# Fitting a nanobody to a charged surface of a YbjN domain

How does a binder grip a surface where acidic, basic and hydrophobic side chains lie close together? Covering a charge costs it water, so the binder must offer a partner in return. That is the problem posed by the strands and loops of this site on a YbjN domain-containing protein from Dermabacteraceae.

Target: MPNGHSHDAAPAGNKLTIERLEESLERLGYAFVEDDDTPNVLRARFDHYPFTFAVAGEHSHILVVRGRWDELLSVQQKLEATRLCNHWNMERMWPKVYVRRENDSALGVYGELVFDYYYGVSDEAIDRAITCALSTTVAFFSSLSSQVSDQDEADT

Starting nanobody: QVQLQESGGGLVQPGGSLRLSCAASGDLRRVVAVGWYRQAPGHQRELVAVKAQGSYIKYTESVKGRFTISRDNARKMVYLQMNSLKPEDTAVYYCNAKLLRARDDWGGDDDYWGQGTQVTVSS

Predicted structure:
Amino acid sequence: MPNGHSHDAAPAGNKLTIERLEESLERLGYAFVEDDDTPNVLRARFDHYPFTFAVAGEHSHILVVRGRWDELLSVQQKLEATRLCNHWNMERMWPKVYVRRENDSALGVYGELVFDYYYGVSDEAIDRAITCALSTTVAFFSSLSSQVSDQDEADT
Amino acid sequence: QVQLQESGGGLVQPGGSLRLSCAASGDLRRVVAVGWYRQAPGHQRELVAVKAQGSYIKYTESVKGRFTISRDNARKMVYLQMNSLKPEDTAVYYCNAKLLRARDDWGGDDDYWGQGTQVTVSS
């Protein structure tokens, strides 16, 4: 029996695909669209935060779930925003959080989970990965909104 | 390309109840939030309730504990259960849907509106 080749011939449901991400979002009852500009990317919104779900990697085996905070910060806030992100990353396992310059004057804030499915993945694991990424990233954004508001009001 | 049609408005005495319904049709696959707004004569349209996908639900303060928004995806319906109605709740009530855009330009979602249904609370 050709077991080396049968590992590559495992049931079609093992490999991560964009169609399986779409099926997972449908099972969870979530609205999404395919991104107009980028293949293998789905867009959604949860609460009021935009999210993307991407199939990446040289073997199409990496799930990237990325949320974006719905506000822009000024570039003058970069140091403090970076400190807030660093604190979250020190204290929490998920998501990875960071700032990114969007243009000359504005910063975006992101939360991101990355899953390596080189050896395949079950539908239940995909569903779990999506719900974990959404809940933890929304929690970060809720914490961020509170902390940024407090800093804007604080003076000494 | 979404159409919304409200029903269930009417005249009710203070303390009474009404259930507003909103039938949605068209391409609903992009609907990421549903809501109810109201407009009284001489006032701006104001939020009553919004339910976003995920866990976010928000009510305006004056209706908290009295009104409940819900969504039935299988029936393509959005509801507003209104209990303990007060004369101040008198308004035209509008169903709203927010549709996801296929590109990220920081512009947010697209709003779609129904034609409205009158709710009148008077003794």

All structures and binding outcomes here are computed, and none is an experimental measurement. Numbering is sequential along each chain, with no antibody scheme. Each mutant is compared with the template, the best design so far. Swaps are always in the binder, and target residues are labelled as such.

## Across the three CDR loops

Can a mutant carrying V32L, G54E, D104N and G108H out-bind the starting template?

Result: No, it is predicted to fall far short, with no reliable pose. In CDR3, D104N removes the charge that pairs with target R43 and R68, while in CDR2, G54E puts an acid near target D47. V32 and G108 both border target R45, so any of the swaps could contribute.

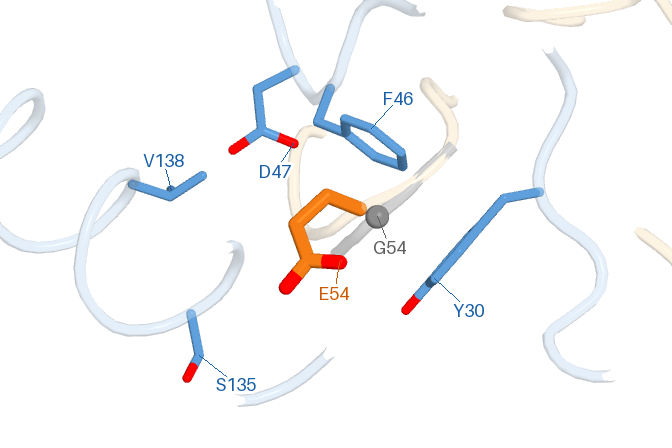
G54E near target Y30, F46 and D47, with the old side chain gray, the new orange and target residues blue. Dashes in these pictures mark polar contacts in a single prediction; only those that persist from model to model count as bonds in the text.

What is the net effect of A102G in CDR3?

Result: A net gain in predicted binding, and this mutant becomes the template. Glycine gives up alanine's packing against target D36 but keeps the backbone hydrogen bond. Binder W106 gains contact with target E71, while binder R103 loses its salt bridge to target D37. Added flexibility may let the loop settle better.

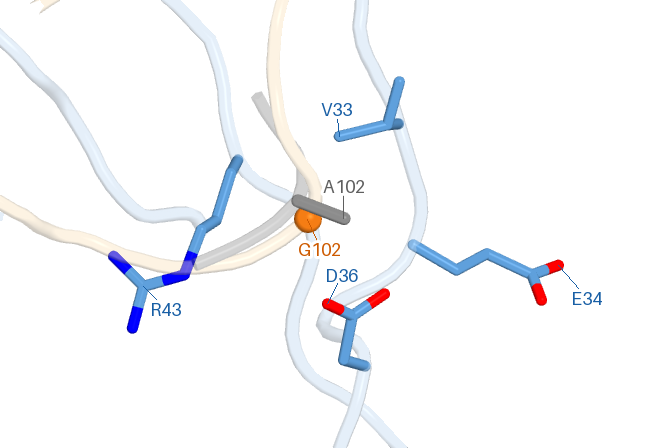
A102G beside target V33, E34, D36 and R43.

If the budget covers only mutants that improve binding, does R30F qualify?

Result: It does not; predicted binding drops sharply. In CDR1, R30 rests against target V33. Phenylalanine might seem a natural partner for valine, but the mutant has no dependable pose, and the contacts do not explain why.

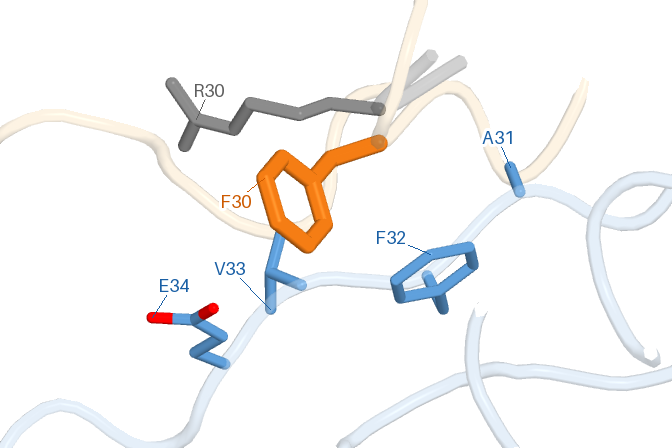
R30F laid onto the template's pose, near target F32 and V33.

Does D109T in CDR3 compromise binding?

Result: Yes, modelled binding is severely compromised, and the binder cannot be placed with confidence. D109 lies against target R45 and forms a salt bridge with it. Neutral threonine cannot supply that charge, which probably accounts for the loss.

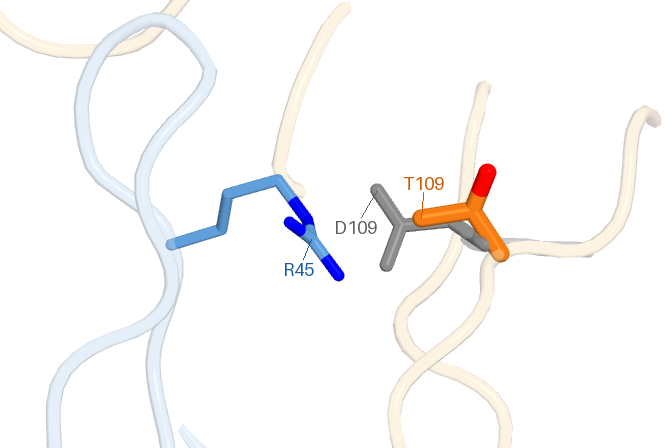
D109T laid onto the template's pose, beside target R45.

Should we worry that R30D might wreck binding?

Result: Yes, binding is predicted to worsen greatly, with no clear pose. Aspartate reverses the charge and shortens the side chain that meets target V33. Since neutral phenylalanine also fares badly, charge reversal cannot explain both results.

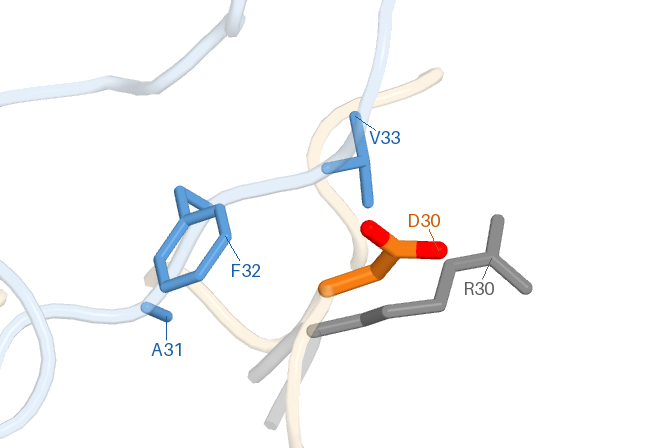
R30D laid onto the template's pose, near target A31, F32 and V33.

## CDR2 and CDR3 at the acidic loops

Would G54K with G102R disrupt binding?

Result: Yes, predicted binding weakens. K54 reaches target Y30, and R102 adds packing against target V33 and D36. However, backbone hydrogen bonds disappear from binder S55 and Y56 to target D47, and from binder R29 to target F32. The new packing apparently does not repay the disturbance.

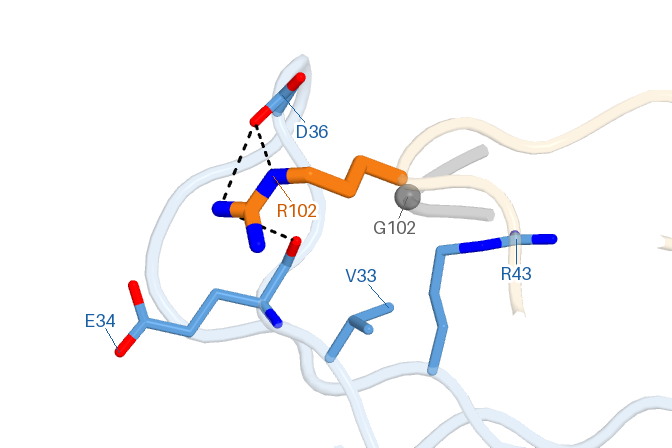
G102R beside target V33, E34, D36 and R43.

Can the R103T, D104K mutant out-bind the template?

Result: No, it falls far short in the prediction. Position 103 stays marginal, but K104 loses aspartate's packing against target R43 and its salt bridge to target R68. The pose shifts, and binder D109 stops packing against target R45. Repulsion between lysine and the arginines is plausible, though the swap is not tested alone.

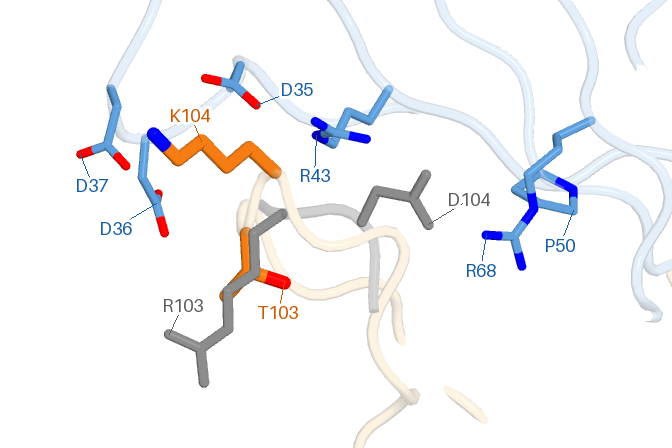
D104K and R103T near target D35, D36, D37, R43 and R68.

What is the net effect of giving the template G54D?

Result: A net loss in computed binding. Glycine only grazes target F46 and D47, whereas aspartate presses against both and bonds to the D47 backbone. Two negative charges now sit close together, which may explain why binder Q53 and S55 lose their backbone hydrogen bonds to target D47.

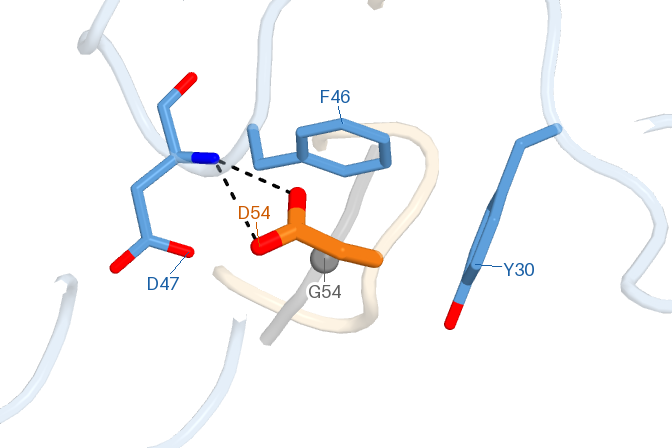
G54D beside target Y30, F46 and D47.

Does the combination of R29S, A52T, Q53V and W106Y qualify as an improvement?

Result: It does not; predicted binding falls steeply, and the binder docks differently. Q53 normally nestles against target Y30, A31 and F46 while hydrogen-bonding to the target backbone. Valine lacks that amide and ends up against target A56, G57 and S60. Positions 29 and 52 also change partners, although Y106 still meets target L72. No single swap can be blamed.

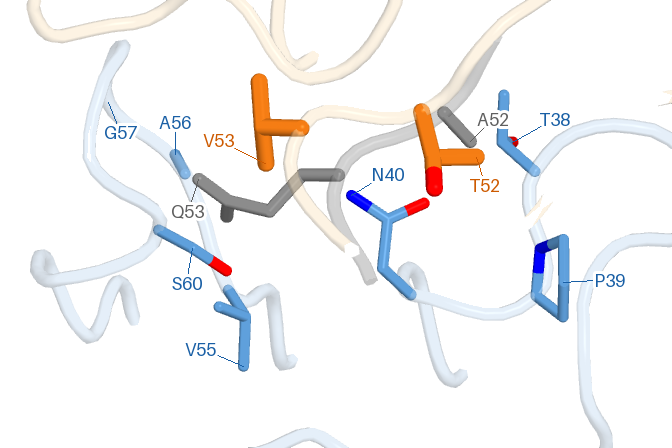
Q53V and A52T near target T38, N40, A56, G57 and S60, with the old binder laid onto the new pose.

Do G54L, G102R, D104L and D109N together compromise binding?

Result: Yes, modelled binding declines. L54 finds a hydrophobic patch of target Y30, F46, L134 and V138, but position 102 loses its backbone bond to target D36. L104 forfeits the salt bridge to target R68, and N109 holds target R45 by a hydrogen bond instead of a charge pair. These losses seem to outweigh the added packing.

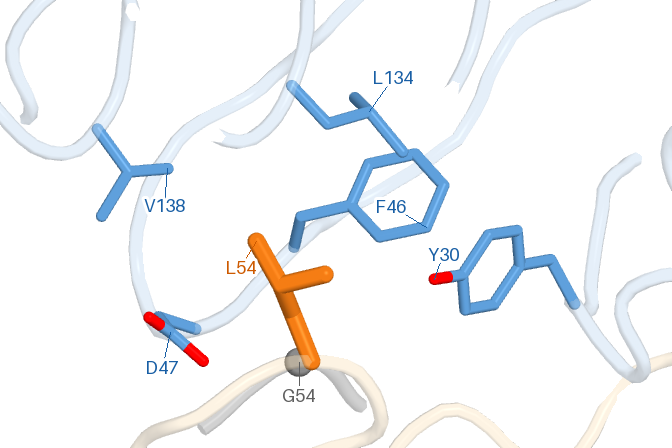
G54L among target Y30, F46, D47, L134 and V138.

Is there reason to fear for binding with R101V, G102E, R103H and W106E?

Result: Yes, binding is expected to be much worse, and no trustworthy pose emerges. Binder R101 and R103 make only glancing contact, but W106 spreads across target R68, D70, E71 and L72. Removing that ring and adding acids near acidic loops are both likely liabilities.

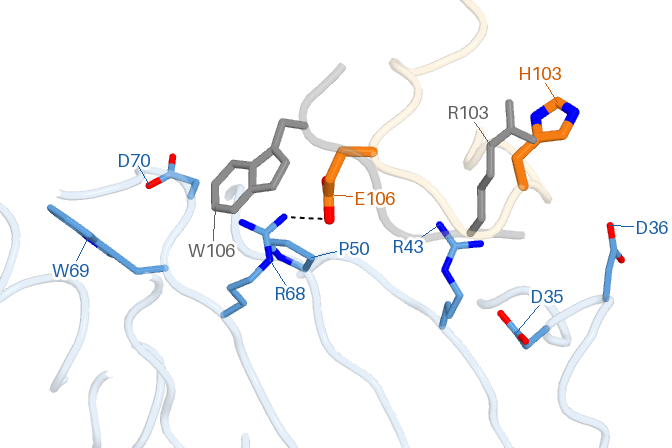
W106E and R103H near target D35, D36, R43, R68 and D70.

## Around target F32 and the R45 to H48 stretch

Would R29Y in CDR1 disrupt binding?

Result: Yes, predicted binding is badly disrupted, leaving no reliable pose. R29 bonds to target F32 backbone to backbone, which tyrosine could also do in principle, so this contact does not explain the loss.

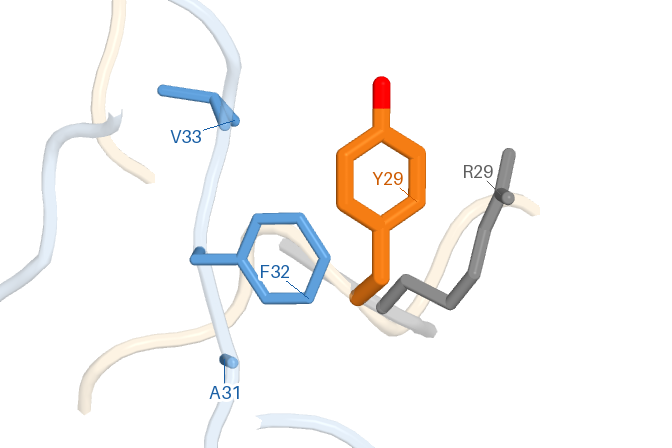
R29Y laid onto the template's pose, near target A31, F32 and V33.

Can the D109Q mutant out-bind the template?

Result: No, it is predicted to fall far short, and its placement is uncertain. Glutamine can form hydrogen bonds but cannot replace the salt bridge to target R45. Together with D109T, this suggests that the negative charge matters.

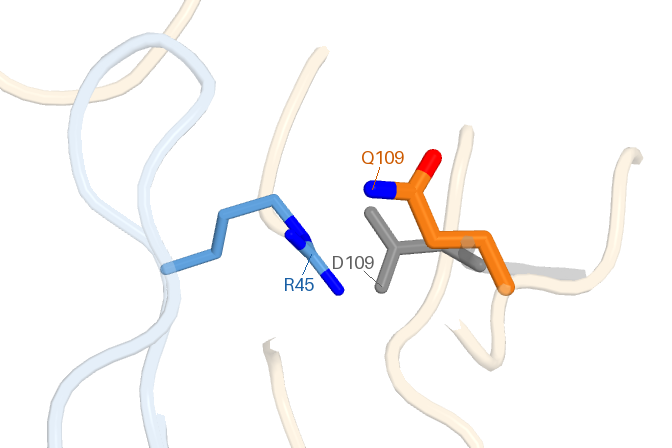
D109Q laid onto the template's pose, beside target R45.

What is the net effect of V32Y in CDR1 with Y56L in CDR2?

Result: A net gain in predicted binding, and both swaps join the template. Y32 keeps valine's contact with target R45, while L56 keeps the backbone bond to target D47 and the packing against D47 and H48. Binder S55 gains a hydrogen bond to target D47, and binder R29 loses its bond to target F32. A better fit around target D47 may help, but neither swap can claim the credit alone.

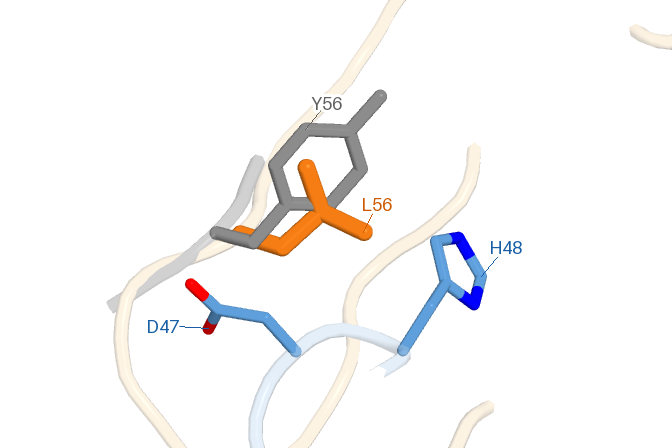
Y56L beside target D47 and H48.

On a budget reserved for improvements, does a mutant with R30T, A33S, L99K and D110E qualify?

Result: It qualifies; computed binding rises, and this becomes the template. T30 preserves the contact with target V33, so arginine is not essential in this setting. S33 makes a new hydrogen bond to target H48, which binder Y32 and K98 now also touch, though binder A52 leaves target D47. Positions 99 and 110 have no lasting target contact before or after. The gain plausibly centres on target H48, although no swap is isolated.

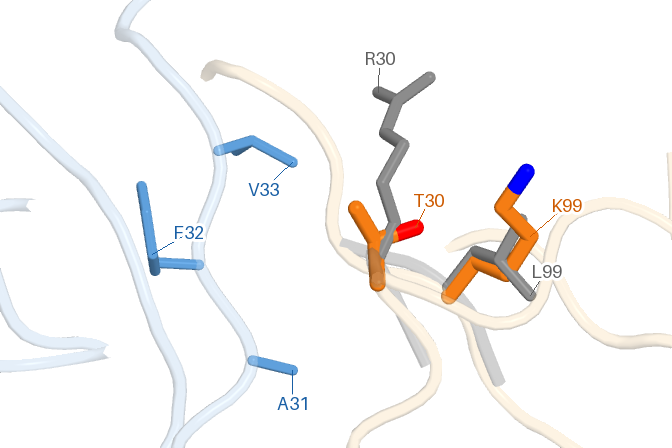
R30T and L99K, shown with target A31, F32 and V33.

Does G54M compromise binding?

Result: No, predicted binding is about the same, and the template keeps glycine. Methionine reaches target F46, L134 and V138 and adds a backbone bond to target D47, while binder W106 loses contact with target E102. These changes may cancel.

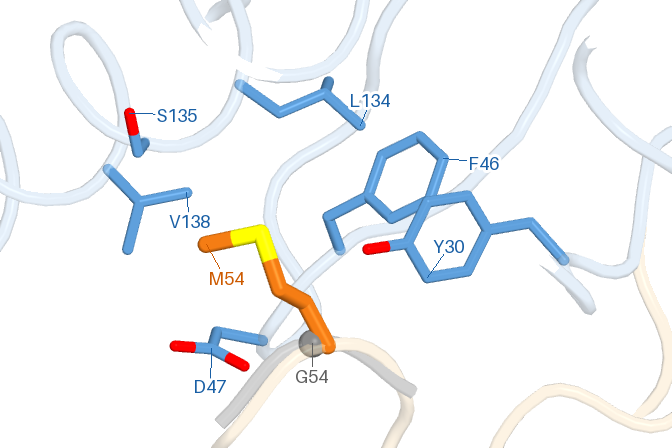
G54M among target F46, D47, L134 and V138.

## The whole interface

The best design carries R30T, V32Y, A33S, Y56L, L99K, A102G and D110E. It is predicted to bind far better than the start, with a confidently modelled interface.

Final nanobody: QVQLQESGGGLVQPGGSLRLSCAASGDLRTVYSVGWYRQAPGHQRELVAVKAQGSLIKYTESVKGRFTISRDNARKMVYLQMNSLKPEDTAVYYCNAKKLRGRDDWGGDEDYWGQGTQVTVSS

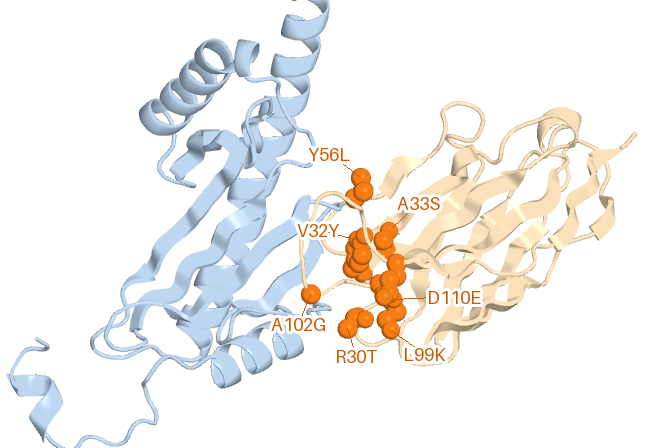
The final complex, with the target pale blue, the binder pale orange and side chains that differ from the start as orange spheres.

In CDR3, the predictions favor acids opposite arginines: D109 for target R45 and D104 for target R68. They also favor a flexible G102 beside target D36 and a broad W106 over target R68, E71 and L72. Binder L100, never swapped, supplies hydrophobic packing around target F32, V33 and A44.

In CDR2, the favored arrangement has Q53 hydrogen-bonding to the target backbone while S55 and L56 hold target D47. Glycine suffices at position 54, and methionine is tolerated. In CDR1, T30 covers target V33, while aromatic Y32 and small, polar S33 engage target H48.

The predictions argue against neutralizing binder D104 or D109, placing an acid at 54, putting tyrosine at 29, or putting phenylalanine or aspartate at 30. They favor keeping the salt bridges and the hydrogen bonds around target D47 over trading them for extra packing.